Client: What is the target, and where does the binder sit?

Consultant: It is the enamine deaminase RidA from an unclassified deltaproteobacterium. The site is a mostly helical surface with neighbouring loops.

Client: The target sequence is: MRKSIGKVYHAGGRMPWGEGAVARGTFVFLSGTTGRDPETDLCPPSMGEQTLMCWDRIKESLEKVGTSCKNIVQRVTYVTDMDEWFSHGLLFQNRWMAKNCPELLDDEPGSALIGVTRLALREMKVEIMVVAVIPE

The starting design, an 84-residue minibinder, is: MTKEEKLVIEAINKLKNGEATLYSILDILIEVVILINAKEFYDELFQIQPVLIKYGTAPKKSKKLRIRLIELFKKLLKKIKEKN

This is the structural model for those sequences.
Amino acid sequence: MRKSIGKVYHAGGRMPWGEGAVARGTFVFLSGTTGRDPETDLCPPSMGEQTLMCWDRIKESLEKVGTSCKNIVQRVTYVTDMDEWFSHGLLFQNRWMAKNCPELLDDEPGSALIGVTRLALREMKVEIMVVAVIPE
Amino acid sequence: MTKEEKLVIEAINKLKNGEATLYSILDILIEVVILINAKEFYDELFQIQPVLIKYGTAPKKSKKLRIRLIELFKKLLKKIKEKN
Repeated sequence: MRKSIGKVYHAGGRMPWGEGAVARGTFVFLSGTTGRDPETDLCPPSMGEQTLMCWDRIKESLEKVGTSCKNIVQRVTYVTDMDEWFSHGLLFQNRWMAKNCPELLDDEPGSALIGVTRLALREMKVEIMVVAVIPE
Repeated sequence: MTKEEKLVIEAINKLKNGEATLYSILDILIEVVILINAKEFYDELFQIQPVLIKYGTAPKKSKKLRIRLIELFKKLLKKIKEKN
């Protein structure tokens, strides 16, 4: 079972996060995922492209253990530039979600968005850490 | 008229004509942010996205939200024209 506590609204719009989630089942705690392409060991140059790489990798990791992005209960997003996130990264995330996991746009996980000075490598612009459930 | 201005007008027209889907408008916005200096428009882009998500994910499309989206896209268009 995975259930959203509620939707969050600001300025008449729907925020990309929910109040939180209640879940029962086996929990999956993923490490933070960056925009580094595991085949090339390079980060795409833009925050939006790195965000797409993060989500592709998260999706793959969750599928390996028998769940999917719709079962994410918590998400923390670390960004090196908050203005670039709202103008670029978030847009690419919303597009990725609309195609690959529209359920998560409708029933958002509990979330935090945090600005940091830098991530582990200089070219890294975004890192996303999720907790998901394999529901019972 | 620049390509990014034409794309924003396309989004407005899709909203007016009832042809807008969530993905189609997000795809147009992706093309726009590639063509502009996106950080200069962070406020306009941030204002659009929550409203677009609420509108696009609803089972029935709200006329009130559609009107608001058109207003927000017109604000973006105006700022793009001012910077061009």

How should I read your answers?

Consultant: Structures and effects on binding alike are a model's plausible guesses, computed rather than measured. Every substitution is in the binder and is judged against the template, meaning the best design so far.

Client: The first variant combines Leu22His, Ile30Leu and Arg68Leu. In helix 2, Leu22 touches the target's Ala98, and Ile30 its Leu91, Phe92 and Arg95; Arg68 in helix 4 has no steady partner. Would binding differ?

Consultant: Yes, it is predicted to be far weaker, with no reliable bound arrangement. Disturbed hydrophobic packing is a possible cause, but no single substitution can be blamed.

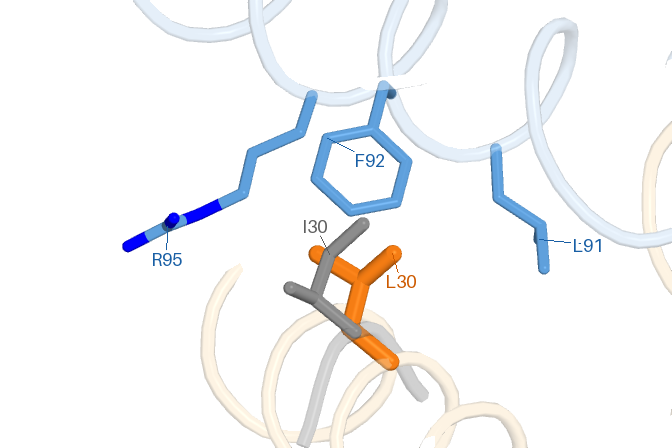
Ile30Leu beside the target's Leu91, Phe92 and Arg95, with the old side chain gray, the new one orange and target residues blue. These views use one predicted model apiece and draw its polar contacts as dashes; the text follows the consensus of the predictions, so the two can differ.

Client: Gln49, in helix 3, hydrogen-bonds to the target's Asn94 and the backbone of Phe86 and Leu91, while resting against Leu90 and Leu91. Is the Gln49Tyr version a better binder?

Consultant: No, it is predicted to be much poorer, and the model cannot place it convincingly. Glutamine's amide both donates and accepts hydrogen bonds, and a bulky phenol probably cannot reproduce that geometry.

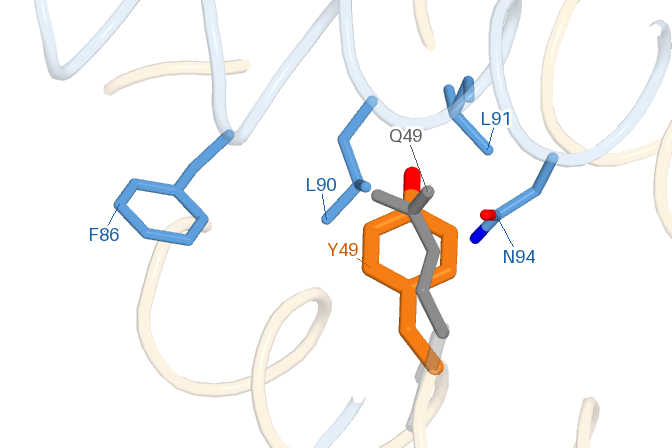
Gln49Tyr with the target's Phe86, Leu90, Leu91 and Asn94.

Client: Ala38, in helix 3, only grazes the target's Ser87 and His88. Is Ala38Glu a gain-of-affinity substitution?

Consultant: No, it reduces predicted affinity. The glutamate meets the target's His88 but lies near its Glu84, and the binder's Lys39 loses contact with the target's Asp83. Repulsion between like charges is the likely cost. The starting design remains the template.

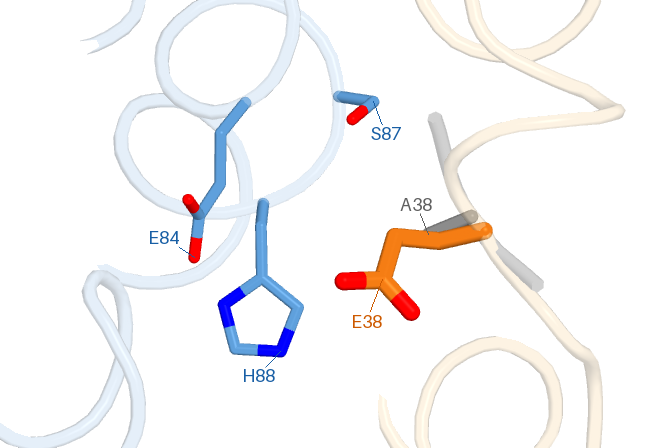
Ala38Glu with the target's Glu84, Ser87 and His88.

Client: Next come Leu15Val, Lys54Arg and Thr57Leu together. Leu15 in helix 1 has no steady partner. In helix 3, Lys54 touches the target's Tyr9 and Gly13, and Thr57 its Leu105. True or false: these boost affinity.

Consultant: True, predicted affinity goes up, and this becomes the template. Val15 stays off the interface, Arg54 lies against the target's Arg14, and Leu57 reaches its Leu105 and Asp106. The binder's Phe46 also picks up the target's Leu90. Fuller packing may explain the gain, though the credit cannot be divided.

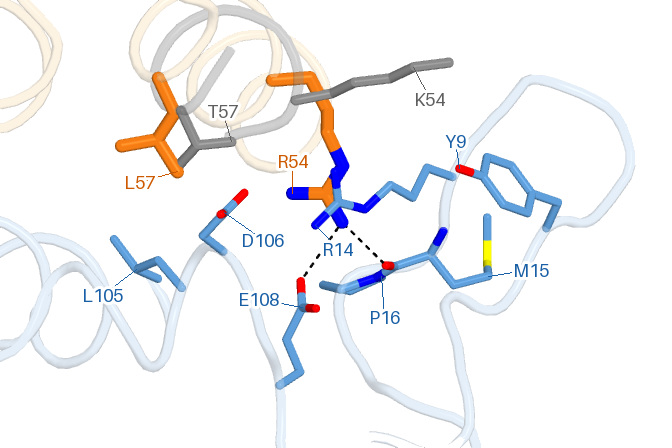
Lys54Arg and Thr57Leu near the target's Tyr9, Arg14, Leu105 and Asp106.

Client: On this template, Gln49 still bonds to the target's Asn94 and nearby backbone. Which describes Gln49Tyr here, a stronger binder or a weaker one?

Consultant: A far weaker one in the prediction, again without a credible complex. The same result on both backgrounds suggests that this spot needs the amide, lacks room for the ring, or both.

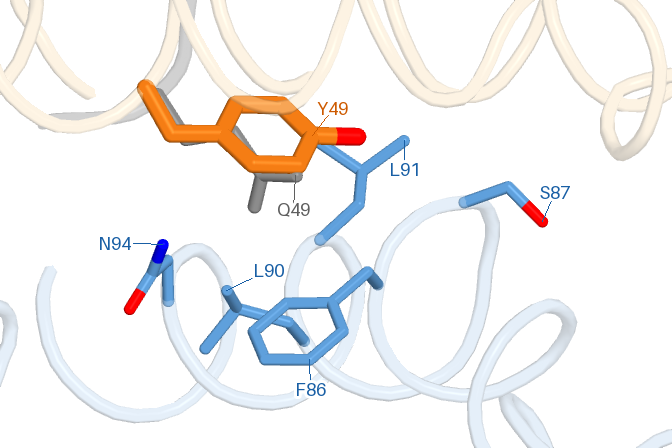
Gln49Tyr with the target's Phe86, Ser87, Leu90, Leu91 and Asn94.

Client: Ile53, a helical turn further on, packs against the target's Asn94 and Leu105. In which direction does Ile53Ala push binding?

Consultant: Sharply downward, by prediction, and no dependable placement emerges. A methyl group presumably cannot fill the space that isoleucine occupies, leaving a gap in the hydrophobic packing.

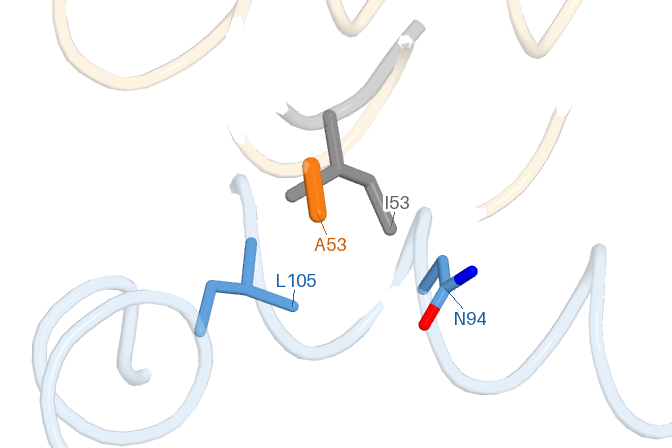
Ile53Ala with the target's Asn94 and Leu105.

Client: In helix 2, Tyr23 touches the target's Arg95 and Lys99, Leu29 its Leu91, and Ile30 its Leu91, Phe92 and Arg95. Would Tyr23Phe, Leu29Val and Ile30Ala together change binding?

Consultant: Yes, the modelled binding is much weaker. Phe23 adds the target's Ala98 and Val29 keeps its Leu91, but Ala30 no longer reaches Leu91. The binder's Phe46 loses the target's Leu90, and new contacts from binder residues 34, 38 and 42 do not compensate. Thinner coverage of Leu91 is a plausible cause, though no substitution is isolated.

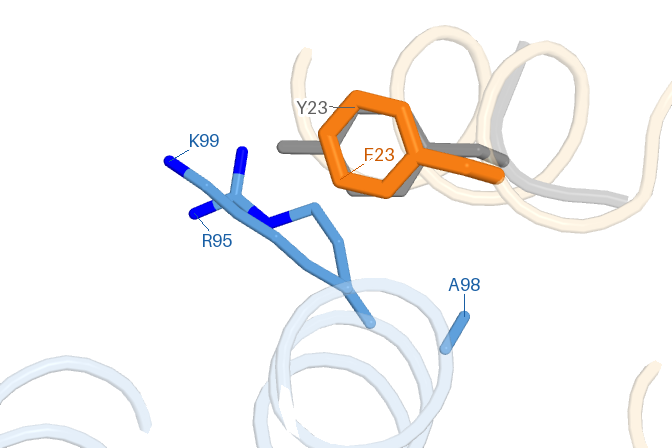
Tyr23Phe with the target's Arg95, Ala98 and Lys99.

Client: Now Tyr23Ile, Tyr42Glu and Leu57Asn. Tyr23 lies on the target's Arg95 and Lys99, Tyr42 in helix 3 on its Asp83, and Leu57 on its Leu105 and Asp106. Is this version a better binder?

Consultant: No, the two are predicted to be on par, so the template stays. Ile23 touches the target's Arg95 and Ala98, while Asn57 only skims its partners. Glu42 meets the target's Phe86 and Ser87 but sits near the like-charged Asp83, and the binder's Gln49 loses its bond to the Phe86 backbone. Gains and losses may be cancelling.

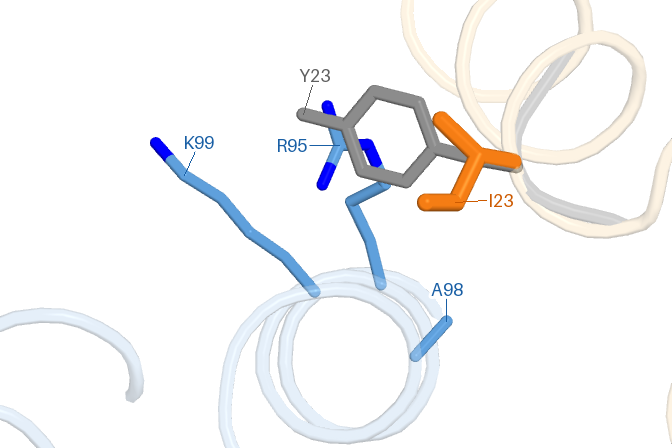
Tyr23Ile with the target's Arg95, Ala98 and Lys99.

Client: Is Tyr42Ala, which removes the ring lying on the target's Asp83, a gain-of-affinity substitution?

Consultant: Yes, predicted affinity improves, and Ala42 joins the template. It still touches Asp83, so the contacts alone do not explain the gain. Perhaps a small residue lets the helix settle more comfortably against the target.

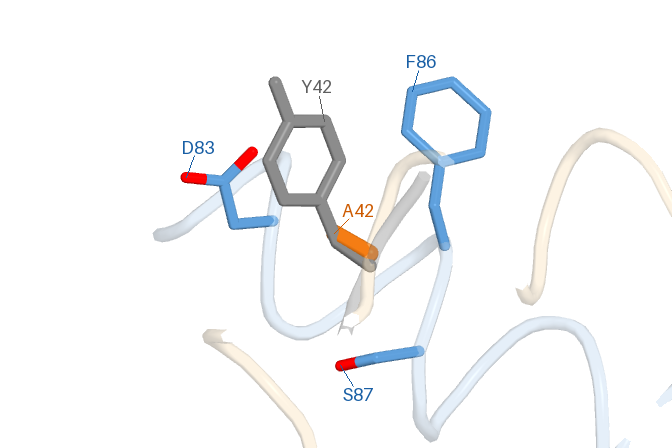
Tyr42Ala with the target's Asp83, Phe86 and Ser87.

Client: Leu22 rests on the target's Ala98. True or false: Leu22Trp boosts affinity.

Consultant: False; computed affinity stays level, and Leu22 is kept. The indole also reaches the target's Leu105, but the binder's Tyr23 loses contact with the target's Ala98 and Lys99. That looks like an even trade.

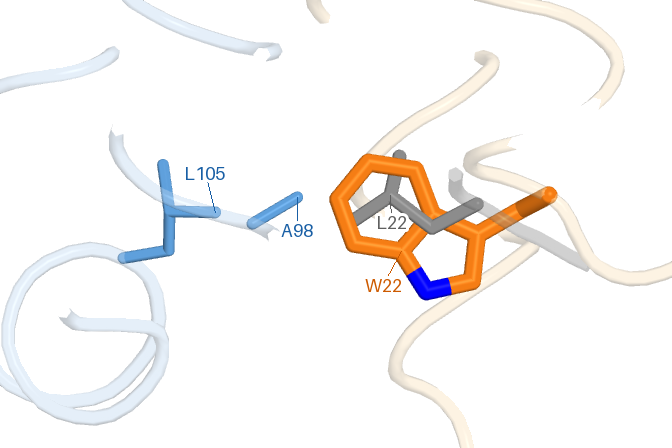
Leu22Trp with the target's Ala98 and Leu105.

Client: Leu57 packs against the target's Leu105 and Asp106. Is the Leu57Ala variant stronger or weaker?

Consultant: Neither; it is expected to bind equivalently, although alanine merely brushes the target's Arg14 and Asp106. Leu57 stays, but its packing seems dispensable, so it may not be what drives the earlier three-substitution gain.

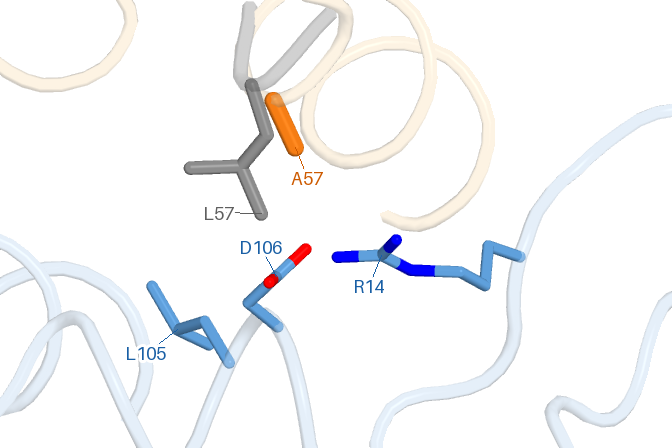
Leu57Ala with the target's Arg14, Leu105 and Asp106.

Client: Ala42 touches the target's Asp83. In which direction does Ala42Leu push binding?

Consultant: Downward, in the model. Leucine adds contacts with the target's Phe86 and Ser87, yet the binder's Gln49 loses its bond to the Phe86 backbone, as in the Glu42 variant. A side chain wedged there may disturb that bond. With tyrosine also predicted to trail alanine, small appears preferable.

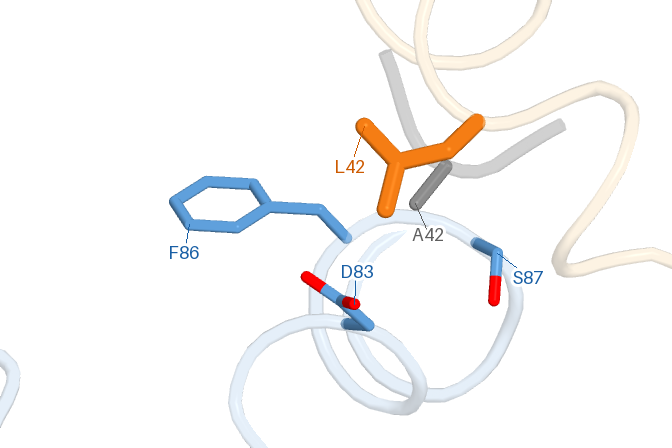
Ala42Leu with the target's Asp83, Phe86 and Ser87.

Client: Leu45, in helix 3, sits against the target's Ser87. Would Leu45Met make any difference to binding?

Consultant: Essentially none is predicted, so Leu45 stays. Methionine extends to the target's Leu91, and the binder's Ala38 gains a backbone hydrogen bond to the target's Ser87. Either hydrophobic side chain seems to serve.

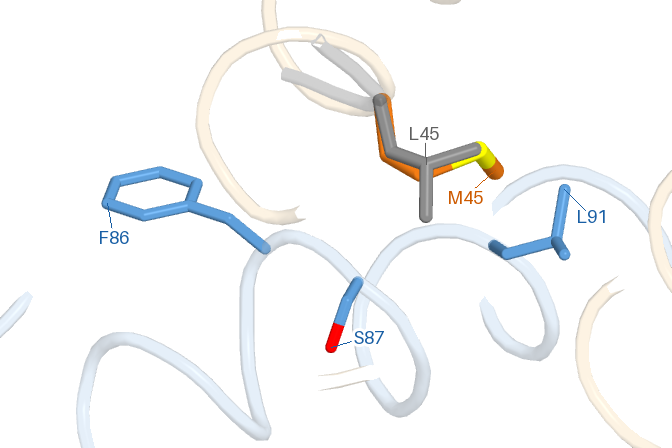
Leu45Met with the target's Phe86, Ser87 and Leu91.

Client: Back to Leu22, on the target's Ala98. Is the Leu22Phe version a better binder?

Consultant: No, it is computed to be poorer. The ring reaches the target's Leu105, and the binder's Val33 gains the target's His88. However, the binder's Lys39, Ile53 and Leu57 lose the target's Asp83, Asn94 and Asp106, respectively. Since the larger tryptophan is tolerated, size alone is no explanation; this particular ring may shift how helix 3 sits.

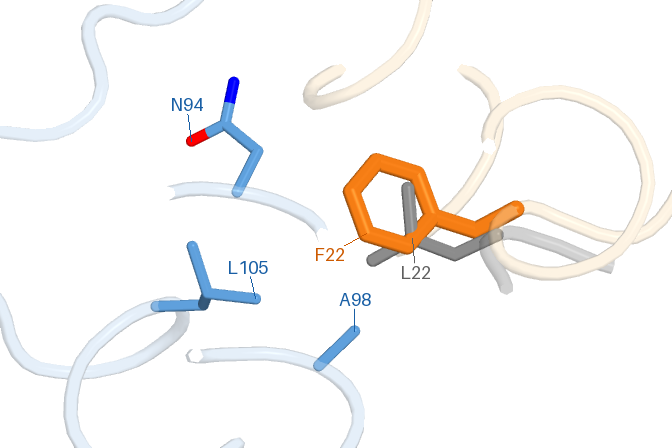
Leu22Phe with the target's Asn94, Ala98 and Leu105.

Client: Leu65, in helix 4, has only a glancing contact with the target's Gly12. Is Leu65Ile a gain-of-affinity substitution?

Consultant: No, predicted affinity is unchanged, and the template keeps leucine. Isoleucine has no steady partner, which suggests that the glancing contact contributes little.

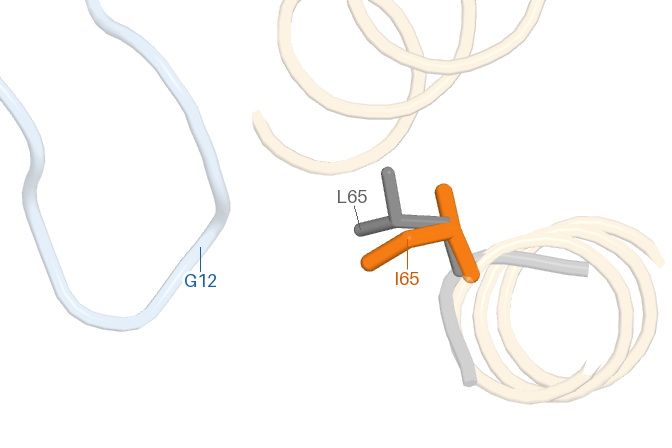
Leu65Ile with the target's Gly12.

Client: In this template, Tyr23 lies across the target's Arg95, Ala98 and Lys99. True or false: Tyr23Ile alone boosts affinity.

Consultant: True, modelled affinity goes up, and this is the new template. Ile23 keeps Arg95 and Ala98 and gives up Lys99, while the binder's Asp27 now packs against Arg95, its salt-bridge partner. The more compact side chain may let that pair sit closer. In the earlier combination, Glu42 or Asn57 may be masking this benefit.

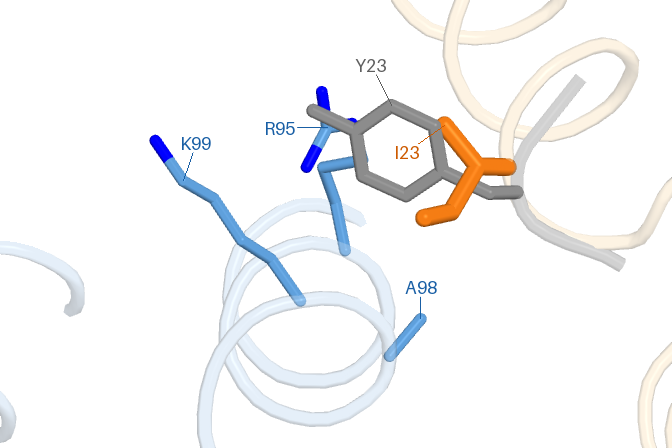
Tyr23Ile with the target's Arg95, Ala98 and Lys99.

Client: Thr2, in the loop at the binder's beginning, has no steady target contact. Is the Thr2Ser variant stronger or weaker?

Consultant: Neither; the prediction is equivalent binding, and Thr2 stays. Serine also has no steady partner, so the lost methyl presumably matters little.

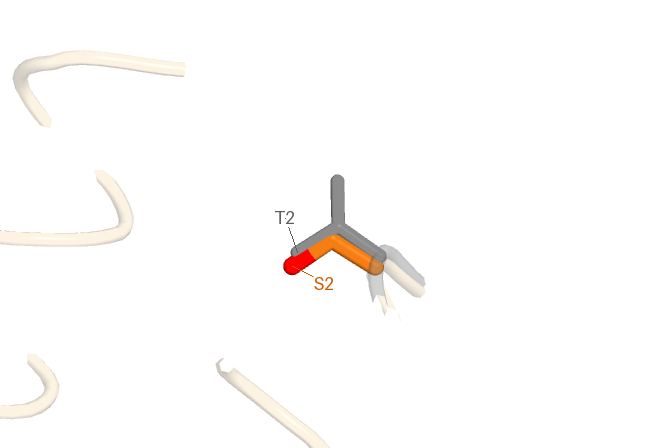
Thr2Ser, with no target residue near enough to be drawn.

Client: Which design is best overall?

Consultant: The one carrying Leu15Val, Tyr23Ile, Tyr42Ala, Lys54Arg and Thr57Leu. It is predicted to bind far better than the start, with a confidently modelled interface in which Arg54 now rests on the target's Tyr9 and hydrogen-bonds to its Gly12 backbone. Its sequence is: MTKEEKLVIEAINKVKNGEATLISILDILIEVVILINAKEFADELFQIQPVLIRYGLAPKKSKKLRIRLIELFKKLLKKIKEKN

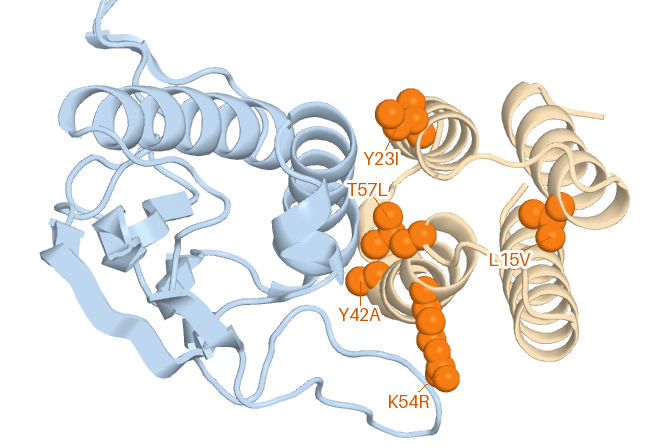
The final complex, with the target pale blue, the binder pale orange and side chains that differ from the start as orange spheres.

Client: What does this target want from a binder?

Consultant: The predictions favor glutamine at binder position 49, bonding to the target's Asn94 and the Phe86 and Leu91 backbone, and a substantial hydrophobe such as isoleucine at 53, against the target's Asn94 and Leu105. Around these, the binder's Leu26, Leu29, Ile30, Val33 and Phe46 cover the target's surface from Phe86 to Arg95, though none is varied alone. The binder's Asp27 and Lys39 form salt bridges with the target's Arg95 and Asp81, respectively.

They also favor isoleucine over tyrosine at binder position 23, and alanine at 42. Arg54 belongs to a favorable combination, but its own share is unknown. Binder positions 2, 45, 57 and 65 tolerate the swaps tried.

They disfavor tyrosine at 49, alanine at 53, phenylalanine at 22, bulk at 42 and an acid at 38, near the target's Glu84. Added contacts do not guarantee stronger predicted binding, so check what each substitution costs the rest of the interface.